Mutating a nanobody against a bacterial thioesterase

The surface covered by this nanobody is formed by a helix, the nearby amino terminus and a stretch near the carboxyl end of its target, a YbgC/FadM family acyl-CoA thioesterase from Pseudomonadota. All structures and binding outcomes described here were computed, and none was measured in an assay.

Target sequence: MPIRVYYEDTDLSGVVYHANYLRFMERARTEFFRLAGVTKMADLESEEPTAWAIREVRASYLKPARVDDTLTVKTTLVAISGARIEAVQKIYAGDNLLMEGWIQACIITLKGQPRRLPQSLRDLLTPFLVETDT

Starting nanobody sequence: QVQLQESGGGLVQPGGSLRLSCAASGDISSIDSMGWYRQSPGKQRELVATISSYNFILHVYSVKGRFTISRENAKNAWYLQMNSLKPEDTGVYYCHALDKSGGESWGQGTQVTVSS

This is the structural model for those sequences.
């Protein structure tokens, strides 16, 4: 996922404010799901409305990004369970690793209760799941 | 409306290569993403690779490192370079376009057969 760094993404030091890396990661995940065939980020029309939520993020900020940098967000789907999806996301400028993260996402009701992943969703995403031995 | 036509399928030995082409005509500016799907005999059509209008590229894990989706803007064409082909890659390959309103267009399909 290509991303250009704008002035609004930086602070006065000229480097990307750390929270904006999470916004870049979110854009990359949204596009990943859309291209995989996930057409709705929320199911608000059913009897039990649901939406995606991020349950946990772990991030390591290794090197700064600056205005006019062109970044690449690489998303790797590493686990799908009955209730959760886990991805590793890495942000590069050229060959330089700037940031790496791990995220855990789930589906919740509008009252915040977790729900299992629908089988149709698991079927769409499983082809992208990295293979593991056994 | 977008019309899609695939070409480049054929019979190839295991380990061989093929390059599939998809030519688009009609309202090309409406295309939001292009994809390649395949259907093996007796199975459901499955996604192989997609490319967005912003050059965001996905490959399913089973073809990652072997297949490459690409585009040629000057010809309004999309490609699937298939290397290190396996018998499991045998099937009919379809070009797919998703427009900005969520409408879908499909090509007629091209047969790929990988056998010794």
């Amino acid at each position: 996922m290509p991303i250009r760094v704008y002035y609004e993404d930086t602070d006065l030091s000229g480097v990307v404010y750390h929270a904006n890396y999470l916004r870049f990661m979110e854009r990359a995940r949204t596009e990943f799901f859309r291209l995989a065939g996930v057409t709705k980020m929320a199911d608000l029309e059913s009897e039990e409305p649901t939406a995606w939520a991020i349950r946990e993020v772990r991030a390591s900020y290794l090197k700064p990004a600056r205005v006019d940098d062109t970044l690449t967000v690489k998303t790797t789907l590493v686990a799908i369970s009955g209730a959760r999806i886990e991805a590793v996301q890495k942000i590069y400028a050229g060959d330089n690793l700037l940031m790496e993260g791990w995220i855990q996402a789930c589906i919740i009701t509008l009252k915040g209760q977790p729900r299992r992943l629908p089988q149709s969703l698991r079927d769409l995403l499983t082809p992208f799941l990295v293979e593991t031995d056994t | 409306q977008v019309q899609l036509q695939e070409s480049g399928g054929g019979l190839v030995q295991p380990g061989g290569s093929l390059r599939l082409s998809c030519a688009a005509s009609g309202d090309i500016s409406s295309i939001d993403s292009m994809g390649w799907y395949r259907q093996s005999p007796g199975k459901q059509r499955e996604l192989v690779a997609t490319i967005s209008s912003y050059n965001f590229i996905l490959h399913v894990y089973s073809v990652k490192g072997r297949f490459t989706i690409s585009r040629e803007n000057a010809k309004n064409a999309w490609y699937l370079q298939m290397n290190s082909l396996k018998p499991e890659d045998t099937g009919v390959y379809y070009c797919h376009a998703l427009d900005k309103s969520g409408g879908e267009s499909w090509g007629q399909g091209t047969q790929v057969t990988v056998s010794s």

Residues are numbered sequentially along each chain, without an antibody numbering scheme. In the starting model, the binder's second complementarity-determining region (CDR2) lay against the target's Met1, Glu31, Phe32, Leu35 and Phe128. Binder Asp32, in CDR1, formed a salt bridge with target Arg34. Framework residues covered the target from Pro127 to Glu131, with a backbone hydrogen bond between binder Tyr61 and target Pro127. Each variant was made from, and compared with, the best design up to that point, called the parent.

The first variant had tyrosine in place of Phe56, in CDR2, and its complex was predicted to be tighter than the parent's. Both rings rested against the target's Met1, Glu31, Phe32 and Leu35, so the contacts did not explain the gain. Tyrosine keeps the aromatic ring and adds a hydroxyl group, which may suit a site of mixed polarity. This variant became the parent.

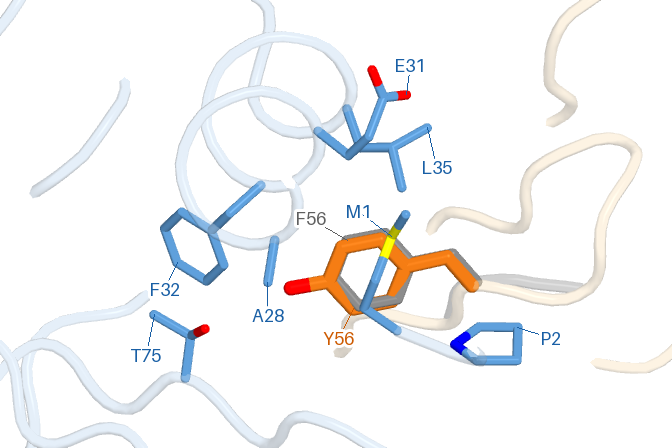
Tyrosine (new side chain, orange) in place of Phe56 (old side chain, gray), with target residues in blue, including Met1, Glu31, Phe32 and Leu35. Dashes in these pictures mark polar contacts in a single prediction; the text goes by what most predictions agree on, which may be fewer bonds.

Proline in place of Asn55, lysine in place of Tyr56 and glycine in place of Leu58 were together predicted to reduce affinity greatly. No reliable pose was obtained. In the parent, Asn55 only grazed target Pro2, but Tyr56 and Leu58 both covered target Phe32 and Leu35. Losing that cover, or reshaping CDR2 with proline and glycine, could have been responsible. The parent was kept.

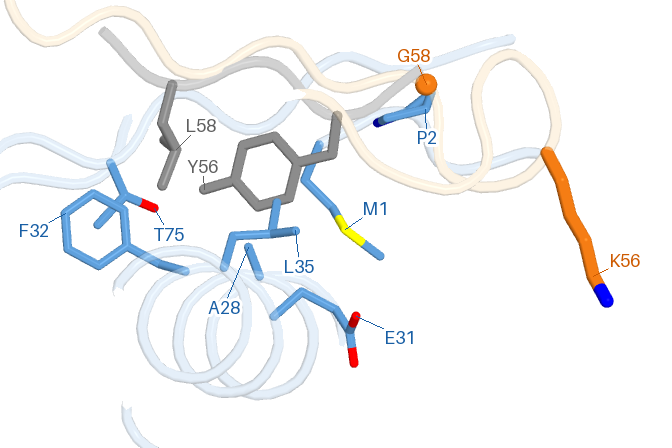
Lysine at 56 and glycine at 58, laid onto the parent's pose near target Met1, Glu31, Phe32 and Leu35.

With isoleucine in place of Thr50 and lysine in place of Leu98, the nanobody was modelled as binding better. Residue 50, in CDR2, still touched target Leu35, now with a wholly nonpolar side chain suited to leucine. Residue 98, in CDR3, made no steady contact before or after. Elsewhere, binder Tyr56 gained a hydrogen bond to the backbone of target Ala28, and binder Tyr61 gained contact with target Phe128. Neither mutation was tested alone, and both were carried forward.

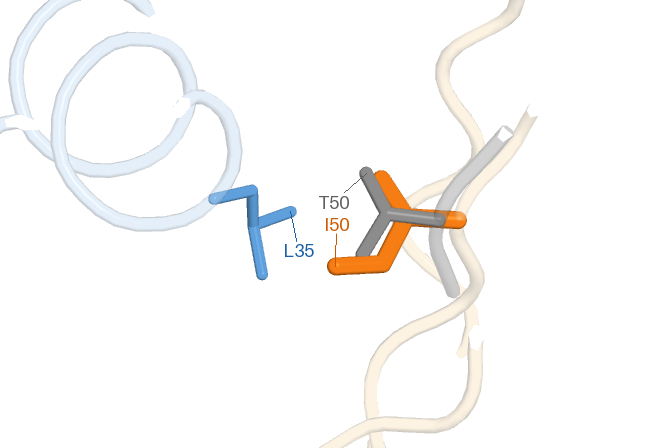
Isoleucine in place of Thr50, beside target Leu35.

For asparagine in place of Ser33, tyrosine in place of Lys100 and arginine in place of Gly103, predicted affinity improved over the parent. In CDR1, the longer Asn33 settled against target Leu35, which serine had scarcely reached. The CDR3 positions, 100 and 103, had no steady target contact in either design. The added packing was a plausible cause, although it was not isolated. All three mutations passed into the new parent.

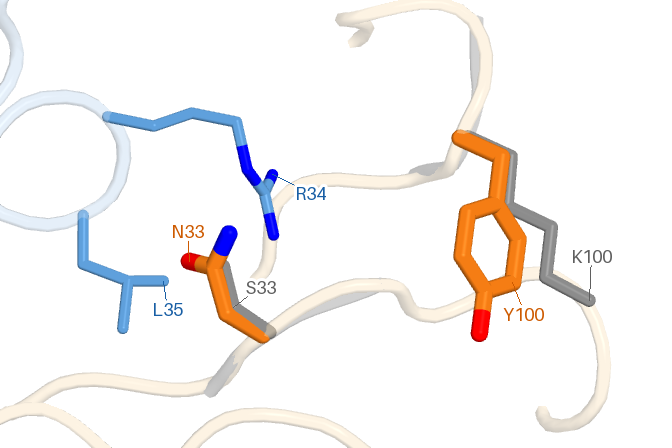
Asparagine at 33 and tyrosine at 100, shown with target Arg34 and Leu35.

Phenylalanine in place of Tyr54, set against the parent, gave weaker predicted binding. This CDR2 tyrosine had lain against the target's Met1, Pro2 and Glu31 and formed a hydrogen bond with Glu31. Phenylalanine preserved the packing but lost the bond. Since the two residues differ only by a hydroxyl group, the comparison suggested that this bond was useful. The mutation was dropped.

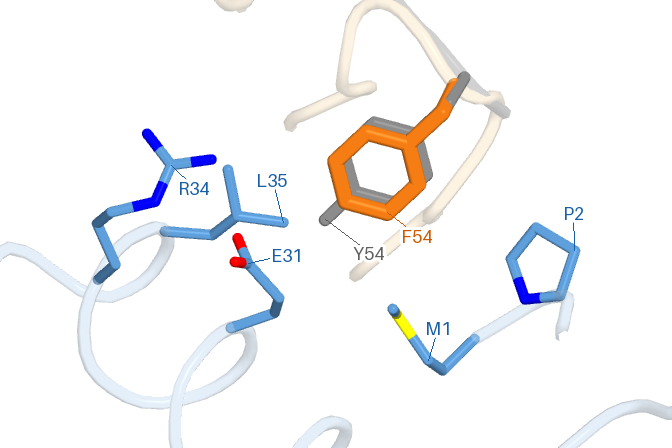
Phenylalanine in place of Tyr54, near target Met1, Pro2 and Glu31.

There was reason to expect that histidine in place of Tyr54, with threonine in place of Tyr56, would weaken binding. His54 merely brushed target Pro2 and had no bond to target Glu31. Thr56 retained the target's Met1, Glu31 and Leu35 but lost Phe32 and the bond to Ala28. Both replacements are polar, yet they apparently lacked the reach of tyrosine. The parent remained unchanged.

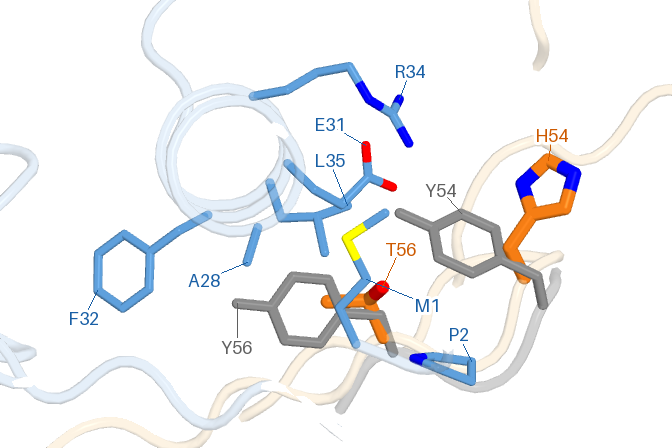
Histidine at 54 and threonine at 56, with target Met1, Pro2, Ala28, Glu31, Phe32 and Leu35.

The complex bearing phenylalanine in place of both Tyr54 and Leu58 was predicted to be far looser, and the variant was discarded. It could not be placed with confidence. Phe54 alone had cost less, which implicated Phe58 or the combination. A rigid ring may fit poorly where leucine had nestled among the target's Phe32, Leu35 and Phe128.

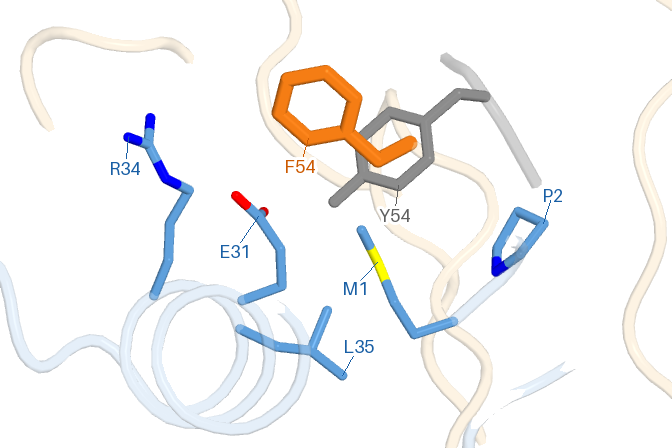
Phenylalanine at 54 from the double variant, near target Met1, Pro2 and Glu31.

Arginine in place of Ile50, isoleucine in place of Tyr54 and tyrosine in place of Leu58 were predicted to lower affinity sharply. The pose was uncertain. These mutations put a charge at a position facing target Leu35, removed the hydroxyl that bonded to target Glu31, and again enlarged residue 58. Any of them might have contributed, and none was kept.

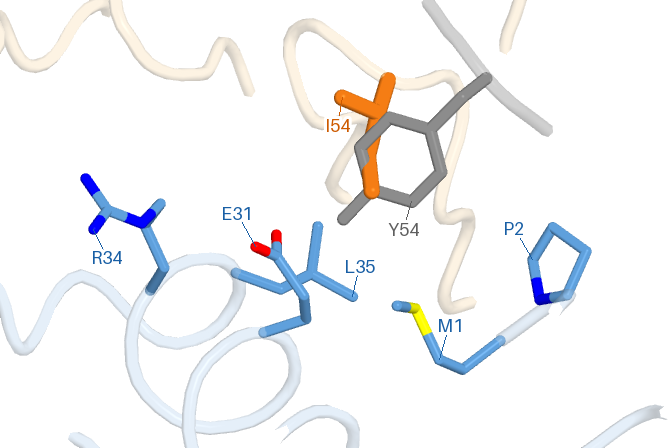
Isoleucine in place of Tyr54, with target Met1, Pro2 and Glu31.

With methionine in place of Asp32, the nanobody bound less well in the model. The salt bridge to target Arg34 disappeared, and the uncharged methionine found no steady partner. Binder Tyr54 also lost contact with target Pro2, so the charge pair may have helped to position the neighboring loop. Aspartate was retained.

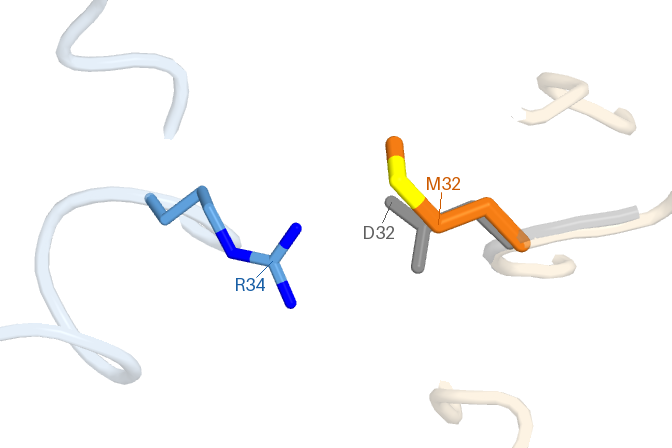
Methionine in place of Asp32, beside target Arg34.

For phenylalanine in place of Ile31, arginine in place of Asp32 and alanine in place of Asn33, all in CDR1, predicted affinity was diminished. Binder residue 31 had no steady contact either way. Arg32 formed a new salt bridge with target Glu31 but stood near the like charge of target Arg34. Ala33 hardly reached target Leu35, and binder Tyr54 again left target Pro2. The new bridge seemingly did not repay these costs, and the parent stood.

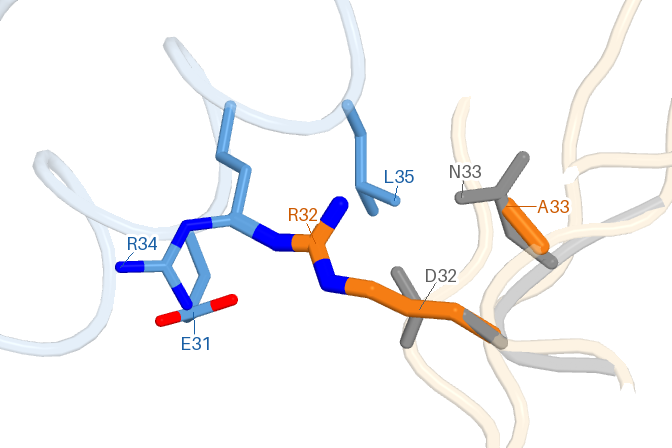
Arginine at 32 and alanine at 33, with target Glu31, Arg34 and Leu35.

Tryptophan in place of Asp32 and asparagine in place of Tyr56 gave much weaker predicted binding than the parent, and were not kept. No dependable pose emerged. Tryptophan cannot form the salt bridge with target Arg34, and asparagine offers little surface to target Phe32 and Leu35, so two anchors were probably lost together.

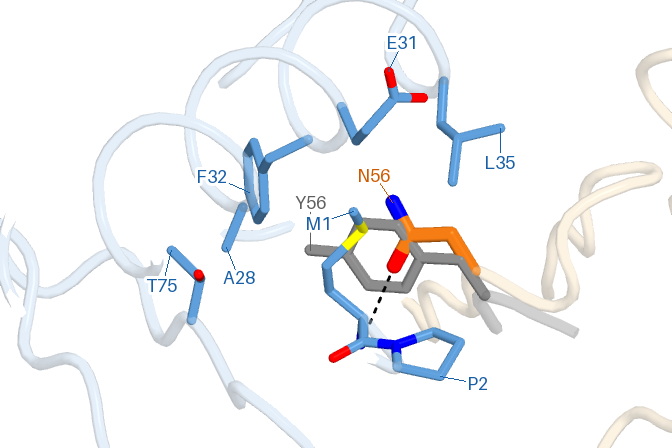
Asparagine in place of Tyr56, near target Met1, Ala28, Glu31, Phe32 and Leu35.

Lysine in place of Tyr54 was expected to make binding weaker. Although lysine could in principle pair with target Glu31, it did not do so in the model and only skimmed target Pro2. The packing and hydrogen bond of the tyrosine were gone, suggesting that a complementary charge was no substitute for a well-placed ring and hydroxyl. Tyrosine stayed.

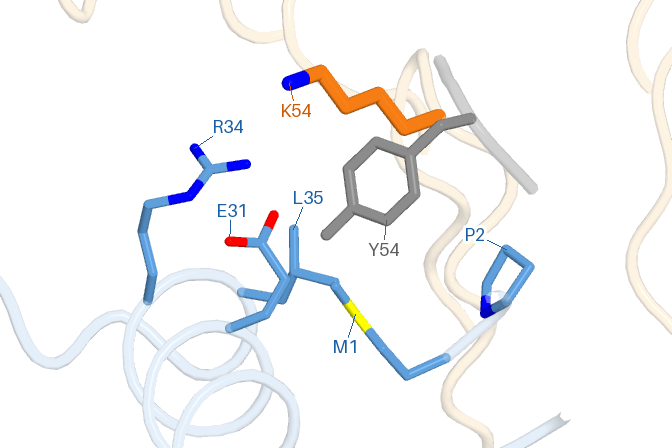
Lysine in place of Tyr54, with target Met1, Pro2 and Glu31.

The complex formed with glutamate in place of Leu58 was predicted to be much looser than the parent's. Glutamate still touched target Phe32 but lost target Leu35 and Phe128, and binder Tyr56 lost its bond to target Ala28. Burying a carboxylate among nonpolar side chains means shedding water without gaining a partner, which probably explained this large effect of a single mutation. Leucine was kept.

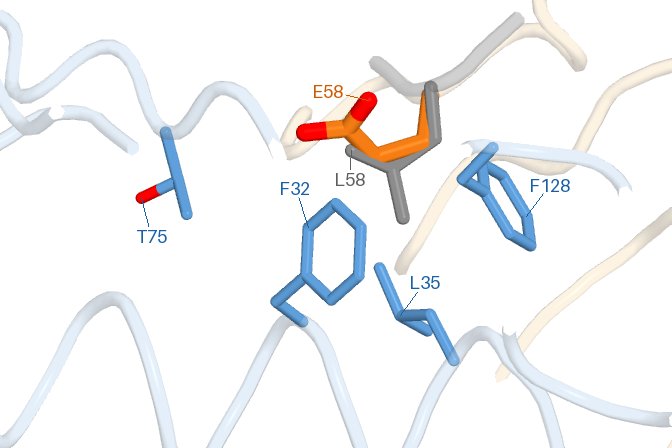
Glutamate in place of Leu58, among target Phe32, Leu35 and Phe128.

Tyrosine in place of Asp32, together with aspartate in place of Tyr56, was predicted to reduce affinity severely. The model settled on no trustworthy pose. The exchange removed the acid that had paired with target Arg34 and introduced one at a position facing target Glu31 and Phe32, where repulsion and poor packing were both plausible. The variant was set aside.

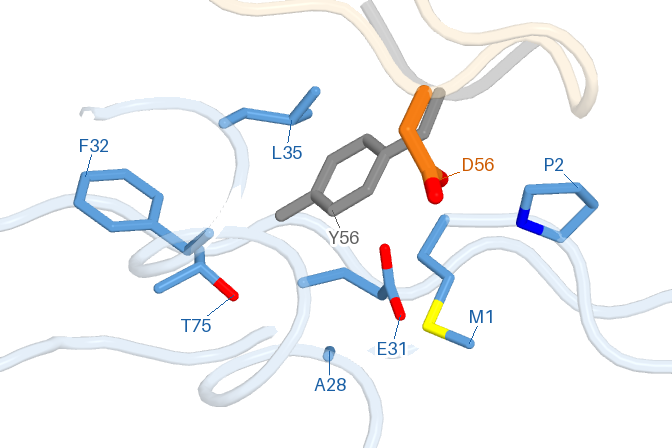
Aspartate in place of Tyr56, near target Ala28, Glu31, Phe32 and Leu35.

With asparagine in place of Asp32, histidine in place of Tyr54 and isoleucine in place of Tyr56, modelled binding was far worse. Neither Asn32 nor His54 held a steady contact. Ile56, like threonine before it, kept the target's Met1, Glu31 and Leu35 but lost Phe32 and the Ala28 bond. Binder Asn33 also left target Leu35. A new hydrogen bond between binder Lys64 and target Thr76 evidently did not compensate, and the parent was retained.

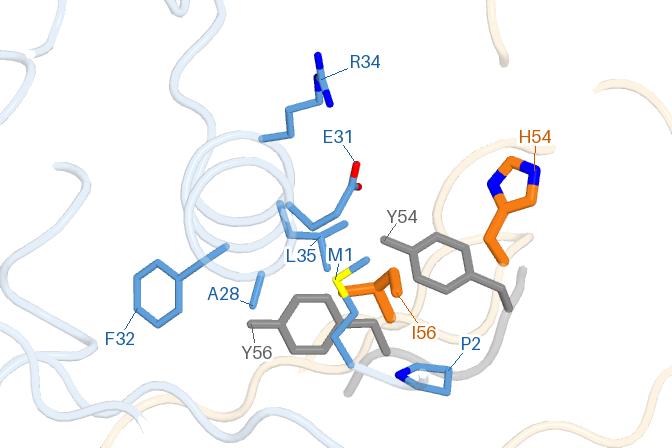
Histidine at 54 and isoleucine at 56, with target Met1, Pro2, Glu31, Phe32 and Leu35.

For valine in place of Ile50 and methionine in place of Ser52, predicted affinity fell steeply, and neither was adopted. The binding position was left unresolved. Both original CDR2 residues had touched target Leu35. Valine is slightly smaller than isoleucine, whereas methionine is much longer than serine, so a gap at 50 or crowding at 52 could have spoiled the fit.

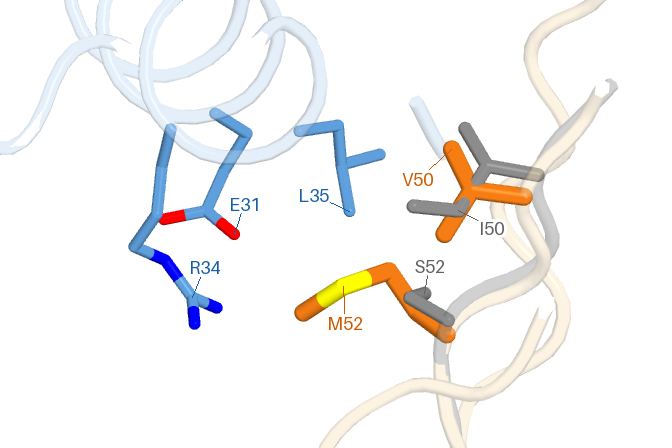
Valine at 50 and methionine at 52, near target Glu31, Arg34 and Leu35.

Phenylalanine in place of Ser52 and tryptophan in place of Tyr56 gave far weaker computed binding than the parent. No convincing pose was found. Both mutations added bulk at positions bordering target Leu35, perhaps more than the space allowed, and tryptophan lacks the hydroxyl of tyrosine. The parent was kept.

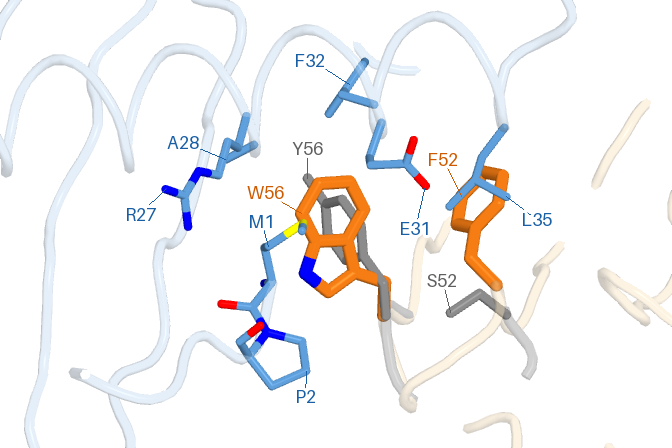
Phenylalanine at 52 and tryptophan at 56, laid onto the parent's pose near target Ala28, Glu31, Phe32 and Leu35.

There was reason to expect that alanine in place of Ser52, with arginine in place of Tyr56, would weaken binding greatly. The pose was again uncertain. Alanine removed only a hydroxyl beside target Leu35, while arginine put a flexible, charged side chain where a ring had covered target Phe32. The latter seemed the greater disturbance, but the effects were not separated. Both were discarded.

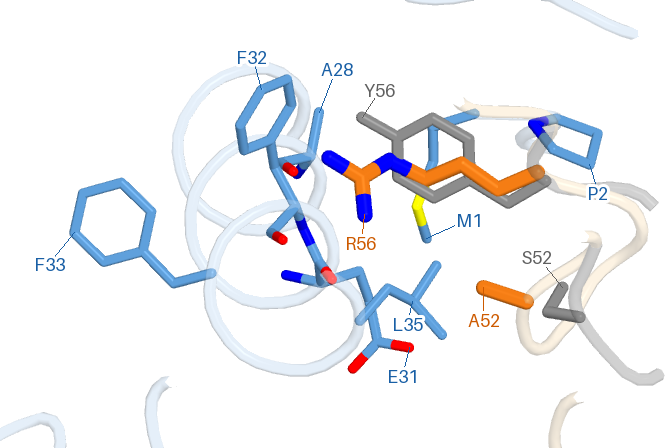
Alanine at 52 and arginine at 56, laid onto the parent's pose near target Ala28, Glu31, Phe32 and Leu35.

The best design overall was therefore the fourth variant, which differed from the start by Asn33, Ile50, Tyr56, Lys98, Tyr100 and Arg103. It was predicted to bind far better than the starting nanobody, and its interface was modelled with confidence.

Final nanobody sequence: QVQLQESGGGLVQPGGSLRLSCAASGDISSIDNMGWYRQSPGKQRELVAIISSYNYILHVYSVKGRFTISRENAKNAWYLQMNSLKPEDTGVYYCHAKDYSGRESWGQGTQVTVSS

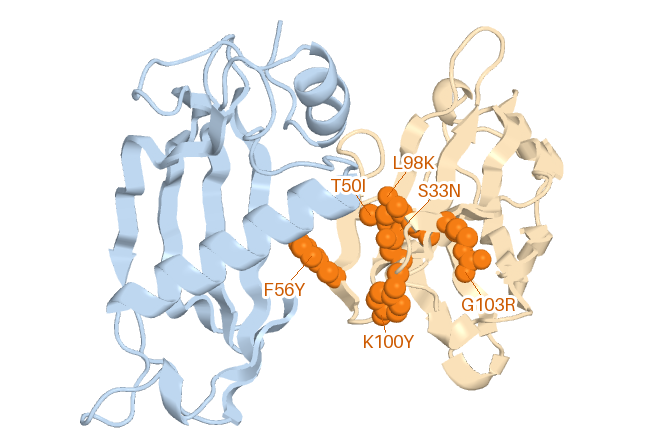
The whole final complex, with the target in pale blue, the binder in pale orange and the side chains that differ from the start as orange spheres.

The predictions favored a binder that closely covered the target's nonpolar Phe32, Leu35 and Phe128 and met the polar groups alongside them. Single mutations gave the clearest evidence: binder position 58 favored a nonpolar leucine, position 32 an acid to pair with target Arg34, and position 54 a tyrosine to pack by the amino terminus and bond to target Glu31. Position 56 also favored tyrosine, whose ring covered target Phe32 and which bonded to the backbone of target Ala28. Around target Leu35, the preferred set was Asn33, Ile50 and the small Ser52, although these were varied only in combination with other mutations. Framework Leu47, Val60 and Tyr61 held the target's carboxyl-terminal stretch but were never varied, and the CDR3 mutations had no contacts to account for any benefit.

The predictions argued against a charge at binder position 58, loss of the acid at 32 and loss of the tyrosine at 54. Less directly, they also disfavored large side chains at 52, aromatic rings at 58, and charged, smaller or bulkier replacements for Tyr56.